# Mutating a minibinder against an Aeromonas DksA-type zinc finger protein

The target is a DksA-type zinc finger protein from Aeromonas.

Target sequence: MCELSEARLIEWRRRLESLWAEARAELVARMEATQVGEMGPELAQCDTEQLISIGQRLLPNQSAPLTARLLHVEAALCQMELGLYGLCADCEEPLSVAALDQDPALQRCPRCESRYRKGNHAHEL

Starting binder: SQFRHIYEILKRIVEEGGFSTSDARKAVRLAKAYIRENRGYATDSEDKRLIREIESLIEEIERALQ

The two are predicted to dock like this:
Amino acid sequence: MCELSEARLIEWRRRLESLWAEARAELVARMEATQVGEMGPELAQCDTEQLISIGQRLLPNQSAPLTARLLHVEAALCQMELGLYGLCADCEEPLSVAALDQDPALQRCPRCESRYRKGNHAHEL
Amino acid sequence: SQFRHIYEILKRIVEEGGFSTSDARKAVRLAKAYIRENRGYATDSEDKRLIREIESLIEEIERALQ
């Protein structure tokens, strides 16, 4: 908590908003380059949920990484709106500044991320 | 987990007035994004129940906004 100054929060928010706009624009550009390229004005009016639906139907392999990026970034912005940013979503311990500088949309500390992965595959022994 | 905090915010929107249509739509959009990113980490029954309740509140708010 003591490592989350107001100046860092402003910078991380700005980076998140830039990443959001970048991922959205790339997804729209790929949609416009396909058979749906005549939908430009209507795509500009779509919210994230509508773009994901269109991408899954028309560009499933190409859209998946971009829609995952959009959701990753929007979750971090949600944490900022709720006053929860910079805390692990599971254990609520502070995330490191270095980790947030690397990925401002980081949701979980390495321990909780590792526990989830191992718990899903071979945790019961 | 943070699912409980999101639930409480959405429940306040449903039960209390004074939220603009724009603010309610923003809360729904951000809550949807949070669930999509984080539902795979919800391993216990309480978090799974909270996700279902959050989704129900989202639907209720969306109906009210139409």

Every structure and change in binding described here is predicted, not measured.

## Step 1: Y41E

The starting binder is the first parent, meaning the best design so far. Its Tyr41, on helix 2, lies against target Arg108, Glu113 and Tyr116 and hydrogen-bonds to Glu113. When Y41E is introduced, predicted binding is greatly weakened.

No reliable bound structure emerges. Glutamate probably fails by giving up the ring and bringing negative charge toward Glu113.

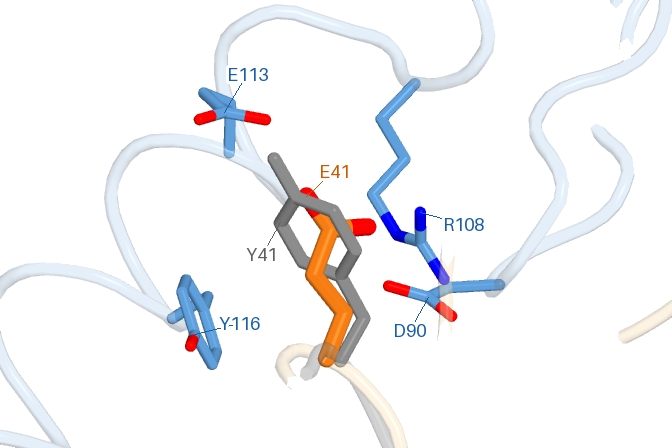
Y41E overlaid on the parent complex, with the old side chain gray, the new one orange, and target Arg108, Glu113 and Tyr116 blue. The close-ups each come from a single predicted structure, whose polar contacts are dashed; the text follows the consensus of the predictions, so the two can differ.

## Step 2: I6R

Consider I6R, on helix 1, where isoleucine touches target Leu82. Relative to the parent, predicted affinity is sharply lowered.

The binder's placement becomes uncertain. A long, charged arginine likely suits this hydrophobic contact poorly.

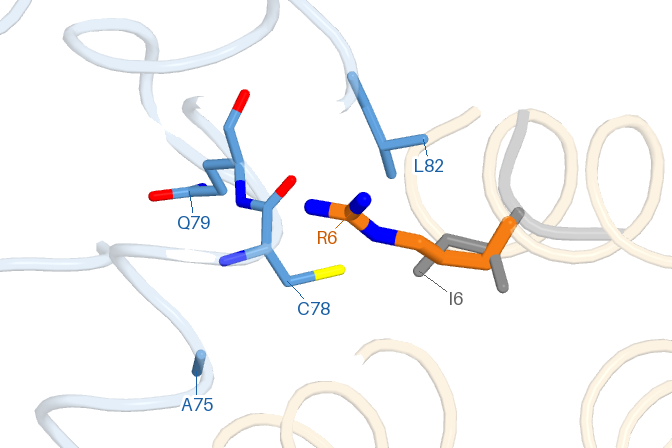
I6R overlaid on the parent complex, near target Cys78, Gln79 and Leu82.

## Step 3: Y41W

Y41W enlarges the ring that meets target Arg108, Glu113 and Tyr116. Compared with the parent, this binder shows a loss of predicted affinity.

Its contacts cannot be assigned reliably. Aromatic character alone seems insufficient, since tryptophan lacks tyrosine's shape and hydroxyl.

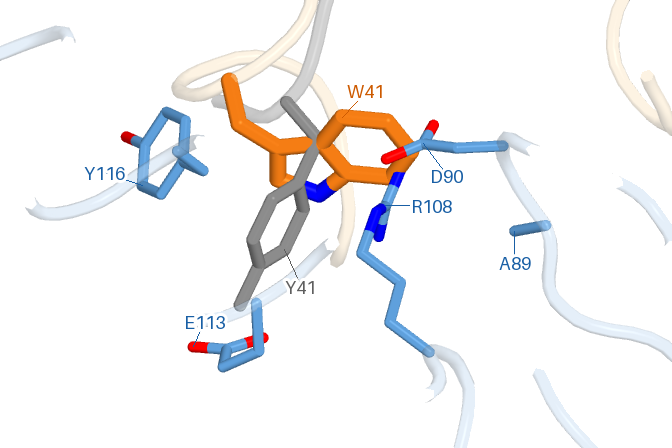
Y41W overlaid on the parent complex, beside target Arg108, Glu113 and Tyr116.

## Step 4: N38E

Binder Asn38, on helix 2, hydrogen-bonds to target Arg108. Applied to the parent, N38E is predicted to disfavor binding.

A salt bridge might seem plausible, but no dependable arrangement appears. The site may need asparagine's compact amide more than an opposite charge.

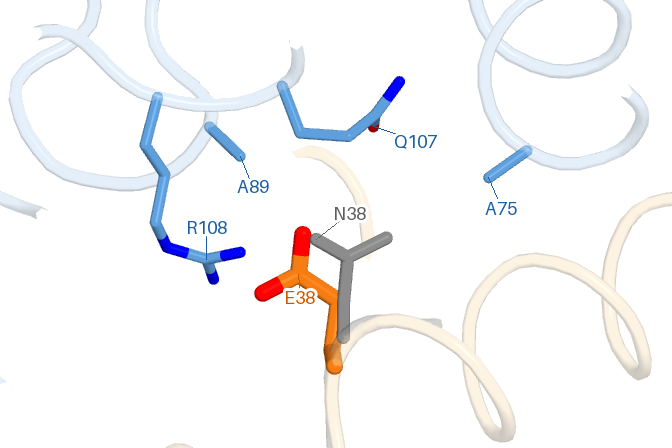
N38E overlaid on the parent complex, near target Gln107 and Arg108.

## Step 5: S1R and Q2V

Binder Ser1 grazes target Ala89, Asp90 and Glu92, while its neighbor Gln2 hydrogen-bonds to target Gln79 and rests against Leu84 and Ala89. With S1R and Q2V, the binder's modelled hold loosens.

The bound geometry is unclear. Valine cannot make glutamine's side-chain hydrogen bond, though either mutation could be responsible.

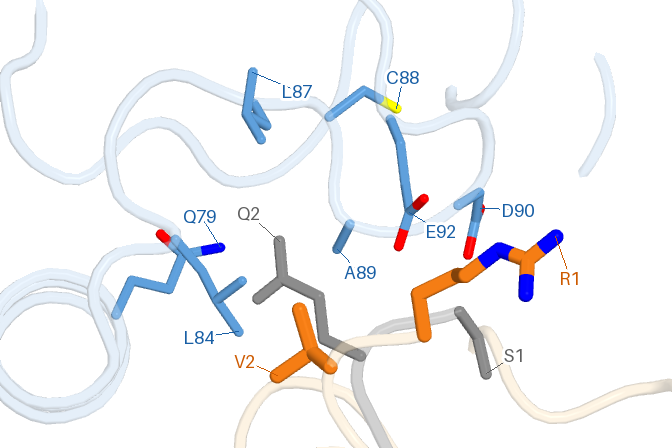
S1R and Q2V overlaid on the parent complex, near target Gln79, Leu84, Ala89 and Asp90.

## Step 6: K26N

Binder Lys26, on helix 2, forms a salt bridge with target Glu81. If K26N is tested, it is expected to come out behind the parent.

The new contacts are uncertain, but a short, neutral asparagine cannot keep that charge pair, which probably explains the loss.

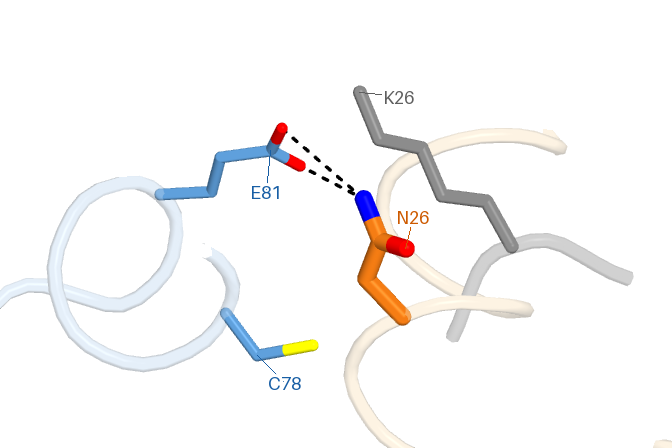
K26N with target Cys78 and Glu81.

## Step 7: Y34F

Binder Tyr34, on helix 2, sits against target Cys78 and Gln79. When Y34F removes its hydroxyl, predicted binding is greatly improved, and this variant becomes the parent.

The ring keeps both contacts and adds target Ala89. Binder Gln2 gains hydrogen bonds to the target backbone at Leu84 and Leu87, and binder His5 gains one to target Glu92, although binder Ile6 eases off target Leu82. The hydroxyl may have been costly to bury, preventing a closer fit.

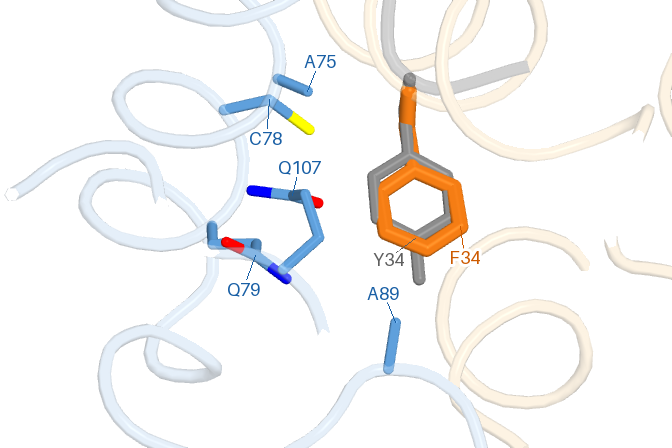
Y34F with target Cys78, Gln79 and Ala89.

## Step 8: S1H

Consider S1H, at the binder's tip, where serine only brushes target Ala89, Asp90 and Glu92. Predicted affinity falls far below the parent's.

Histidine lies against target Asp90 and their backbones hydrogen-bond, but binder Phe34 loses target Ala89. Extra bulk may disturb the seating, though the contacts hardly explain so large a drop.

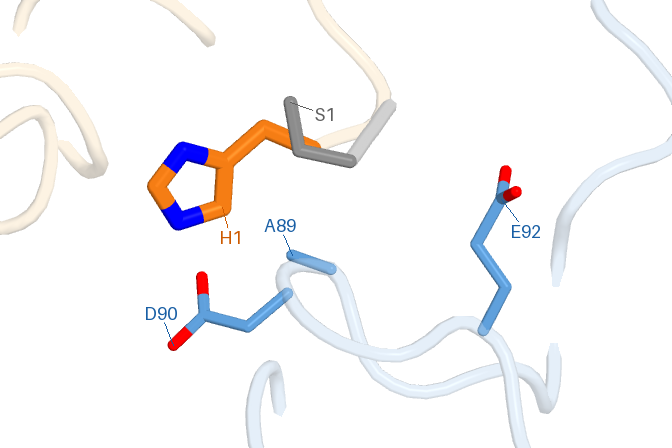
S1H with target Ala89, Asp90 and Glu92.

## Step 9: E37D and G40P

On helix 2, binder Glu37 touches target Leu71, His72, Ala75 and Gln107, hydrogen-bonding to His72, while binder Gly40 skims target Tyr116. Compared with the parent, the binder carrying E37D and G40P shows a large loss of predicted affinity.

No trustworthy complex results. Aspartate may be too short and proline may distort the helix, but their effects cannot be separated.

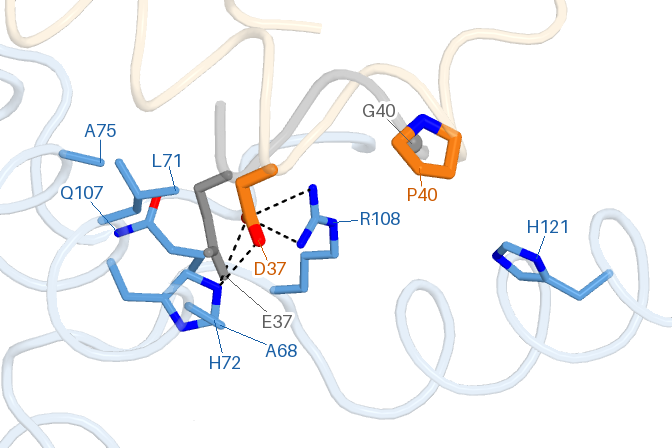
E37D and G40P with target Leu71, His72, Ala75 and Gln107.

## Step 10: S1K

S1K puts a positive charge where serine lightly meets target Ala89, Asp90 and Glu92. Applied to the parent, it disfavors computed binding.

Lysine reaches target Asp90, Cys91 and Glu92 without a salt bridge. Despite some gains elsewhere, binder Gln2 loses its bond to target Leu84, and binder Phe34 again loses target Ala89. A small first residue seems to let the rest settle better.

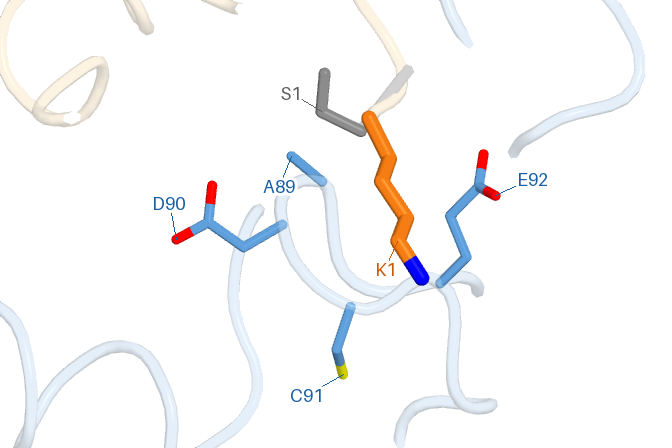
S1K with target Asp90, Cys91 and Glu92.

## Step 11: Y41A

Binder Tyr41 still lies against target Arg108, Glu113 and Tyr116. With Y41A, the modelled hold loosens drastically.

The binder cannot be placed reliably. Alanine, glutamate and tryptophan all fall short, suggesting that this patch favors tyrosine's combination of ring and hydroxyl.

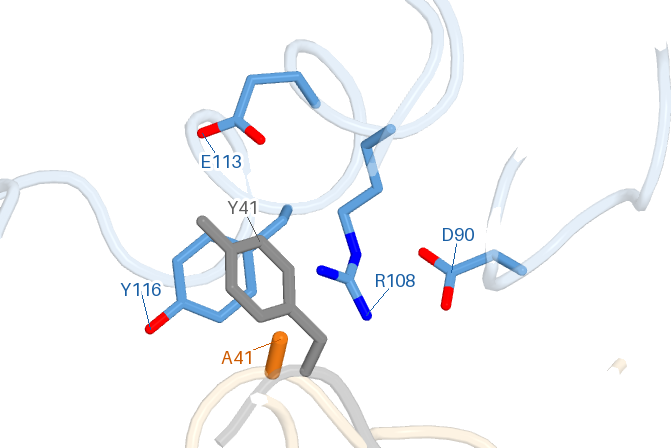
Y41A overlaid on the parent complex, beside target Arg108, Glu113 and Tyr116.

## Step 12: R29Q

Binder Arg29, on helix 2, has no consistent partner on the target. If R29Q is tested, it is expected to come out ahead of the parent, so it is carried forward alongside Y34F.

Glutamine finds no lasting contact either, although binder Ser1 gains a backbone hydrogen bond with target Asp90. The local contacts do not explain the improvement.

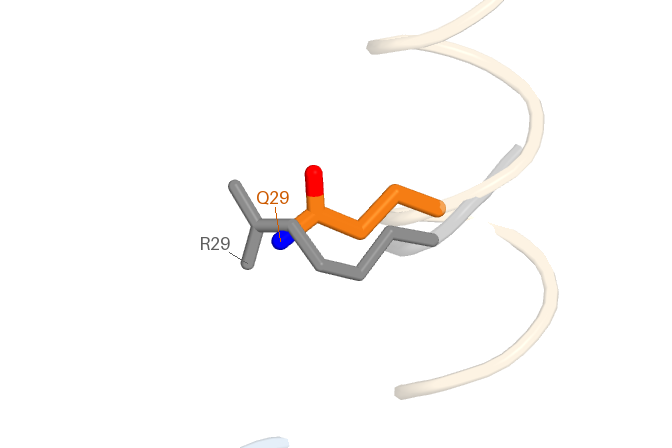
R29Q, with no target residue near enough to draw.

## Step 13: E37N

Binder Glu37 spans target Leu71, His72, Ala75 and Gln107. When E37N is introduced into the parent, predicted binding is severely weakened.

Asparagine keeps only Ala75, losing the hydrogen bonds to His72, and binder Ala33 leaves target Glu74. The shorter side chain probably cannot reach across this surface.

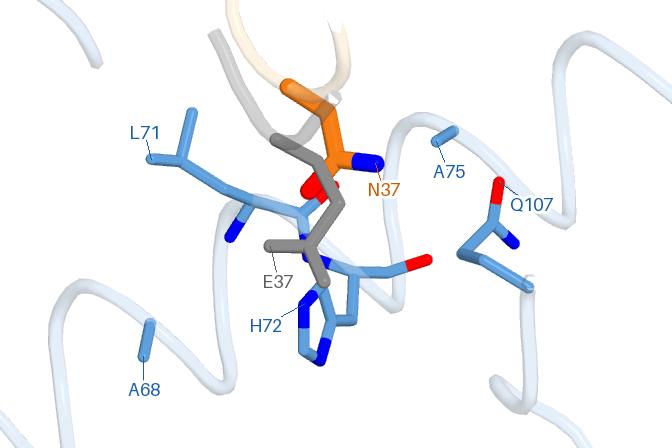
E37N with target Leu71, His72, Ala75 and Gln107.

## Step 14: E37W

Consider E37W, which replaces the same glutamate, bonded to target His72, with a large ring system. Predicted affinity is neither appreciably raised nor lowered, and the parent stays.

Tryptophan loses the hydrogen bonds but covers target Leu71, His72, Ala75 and Gln107 and adds Ala68. Broader packing may compensate, suggesting that reach matters more here than charge.

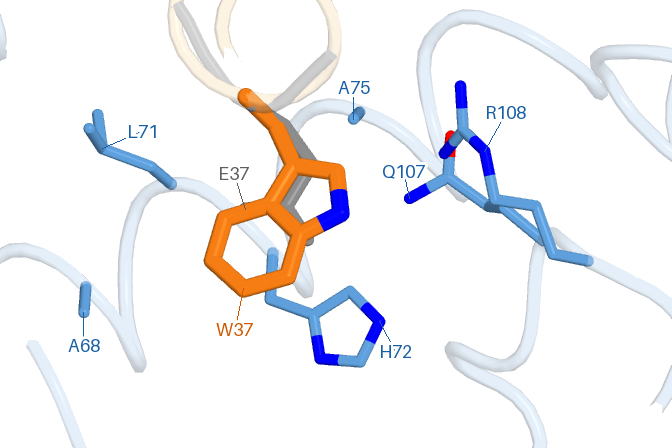
E37W with target Ala68, Leu71, His72, Ala75 and Gln107.

## Step 15: N38Y

Binder Asn38 now hydrogen-bonds to target Gln107 and Arg108. Compared with the parent, the binder carrying N38Y shows a steep loss of predicted affinity.

Tyrosine makes no stable contact, and the binder shifts on the target. The ring is probably too bulky for this polar site.

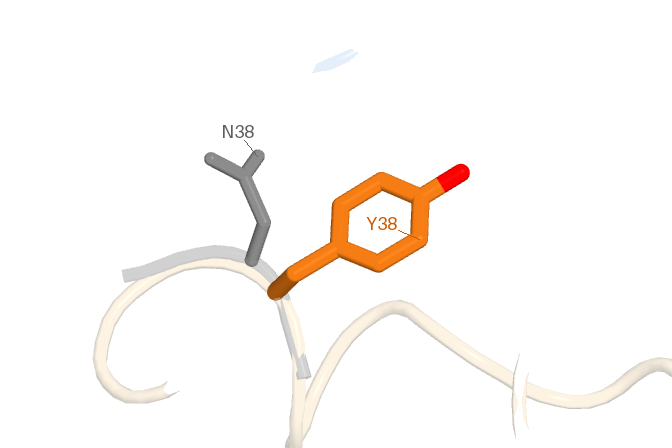
N38Y with the parent overlaid on the new binding position and no target residue near enough to draw.

## Step 16: Q2F

Binder Gln2, on helix 1, hydrogen-bonds through its side chain to target Gln79, Leu84 and Leu87, and through its backbone to target Ala89 and Glu92. Applied to the parent, Q2F is predicted to strongly disfavor binding.

No convincing bound arrangement remains. A phenyl ring cannot replace the amide's hydrogen bonds, which likely anchor this end of the binder.

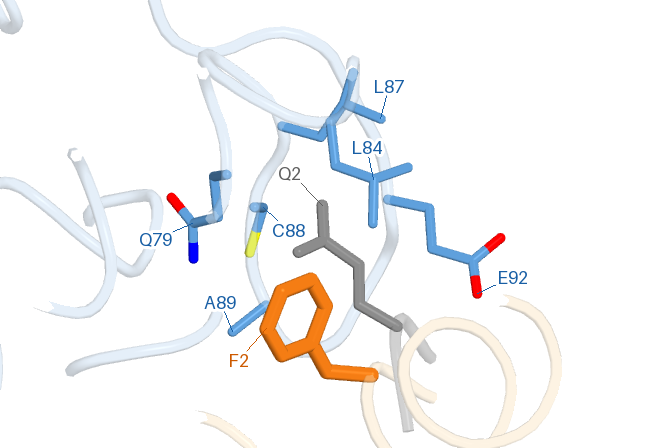
Q2F with target Gln79, Leu84, Leu87 and Ala89.

## Step 17: L30Y

Binder Leu30, on helix 2, nestles against target Cys78, Glu81 and Leu82. With L30Y, the computed hold loosens markedly.

Tyrosine keeps the first two contacts but loses Leu82, and binder Ser1 parts from target Asp90. A longer, rigid ring seems to fit less well than branched leucine.

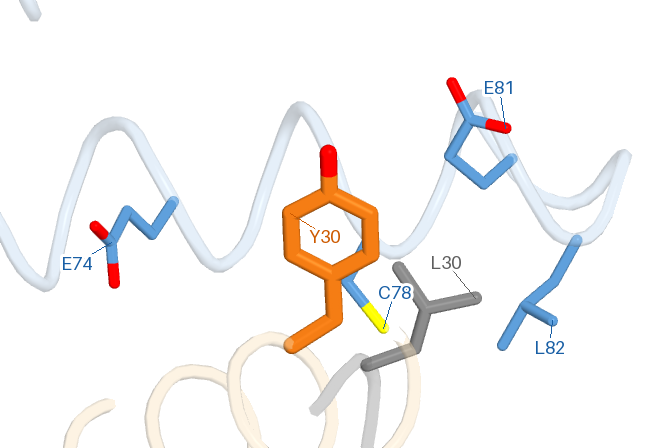
L30Y with target Cys78, Glu81 and Leu82.

## Step 18: I6V and N38H

Binder Ile6 just grazes target Leu82, while binder Asn38 bonds to target Gln107 and Arg108. If I6V and N38H are tested together, they are expected to finish far behind the parent.

Valine still grazes Leu82, and histidine keeps both bonds and leans on Gln107. However, binder Phe34 loses target Ala89, and binder Glu37 loses target Leu71. Histidine may crowd its neighbors, but neither mutation can be blamed alone.

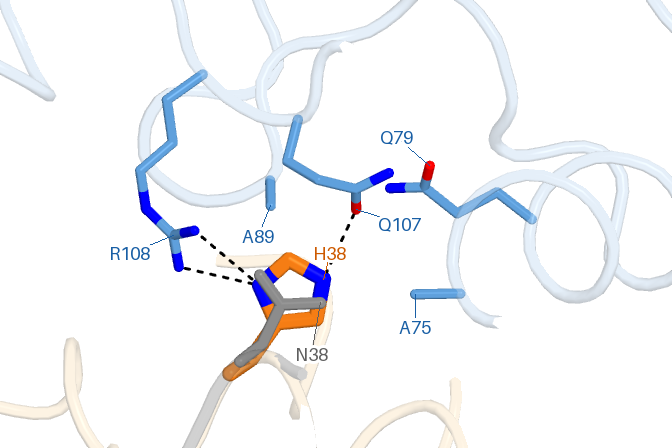
N38H with target Gln107 and Arg108.

## Step 19: F3W and I9A

On helix 1, binder Phe3 makes no persistent target contact, while binder Ile9 touches target Leu82. When F3W and I9A are introduced, predicted binding is improved, and both are kept.

Tryptophan also lacks a regular partner, and alanine still meets Leu82. Binder Ile6 regains its packing there, binder Gln29 hydrogen-bonds to target Glu74, and binder Leu30 trades target Glu81 and Leu82 for Glu74. The helices may settle more favorably, through either mutation or both.

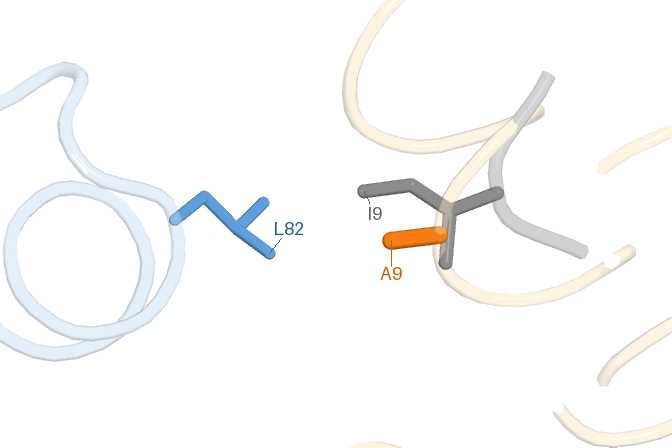
I9A with target Leu82.

## The design with F3W, I9A, R29Q and Y34F

The best design in the series carries these four mutations. It is predicted to bind far better than the start, with a confidently modelled interface.

Final binder: SQWRHIYEALKRIVEEGGFSTSDARKAVQLAKAFIRENRGYATDSEDKRLIREIESLIEEIERALQ

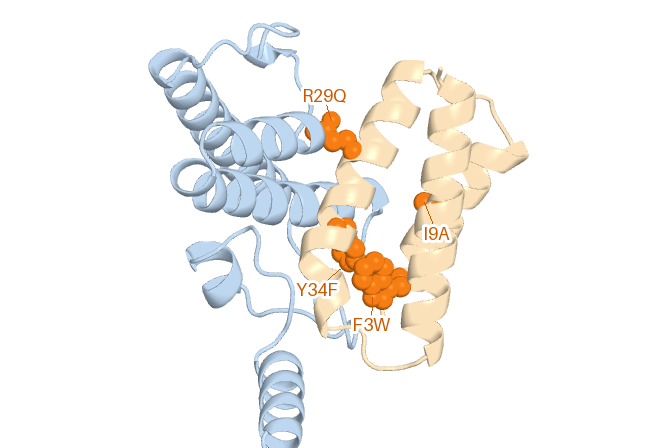
The final complex, with the target pale blue, the binder pale orange, and side chains that differ from the start as orange spheres.

## What this target wants from a binder

The predictions favor a hydrophobic center, with binder Leu30 and Phe34 around target Cys78 and nonpolar residues at binder positions 6 and 9 against target Leu82. Tyrosine at 30 or 34 and arginine at 6 fare much worse.

Around that center, they favor closely fitted polar contacts from the binder: Gln2 to target Gln79 and the nearby loop, Lys26 to target Glu81, Asn38 to target Gln107 and Arg108, and Tyr41 to target Glu113, with its ring against Arg108 and Tyr116. Binder position 37 appears to need the reach of glutamate or tryptophan to cover target His72 and its surroundings, and glutamine is preferred over arginine at 29.

They argue against enlarging binder residues 1 or 38, shortening 37, or replacing Gln2 or Tyr41. An opposite charge nearby on the target is not enough to justify a mutation, as neither S1K nor N38E improves predicted binding.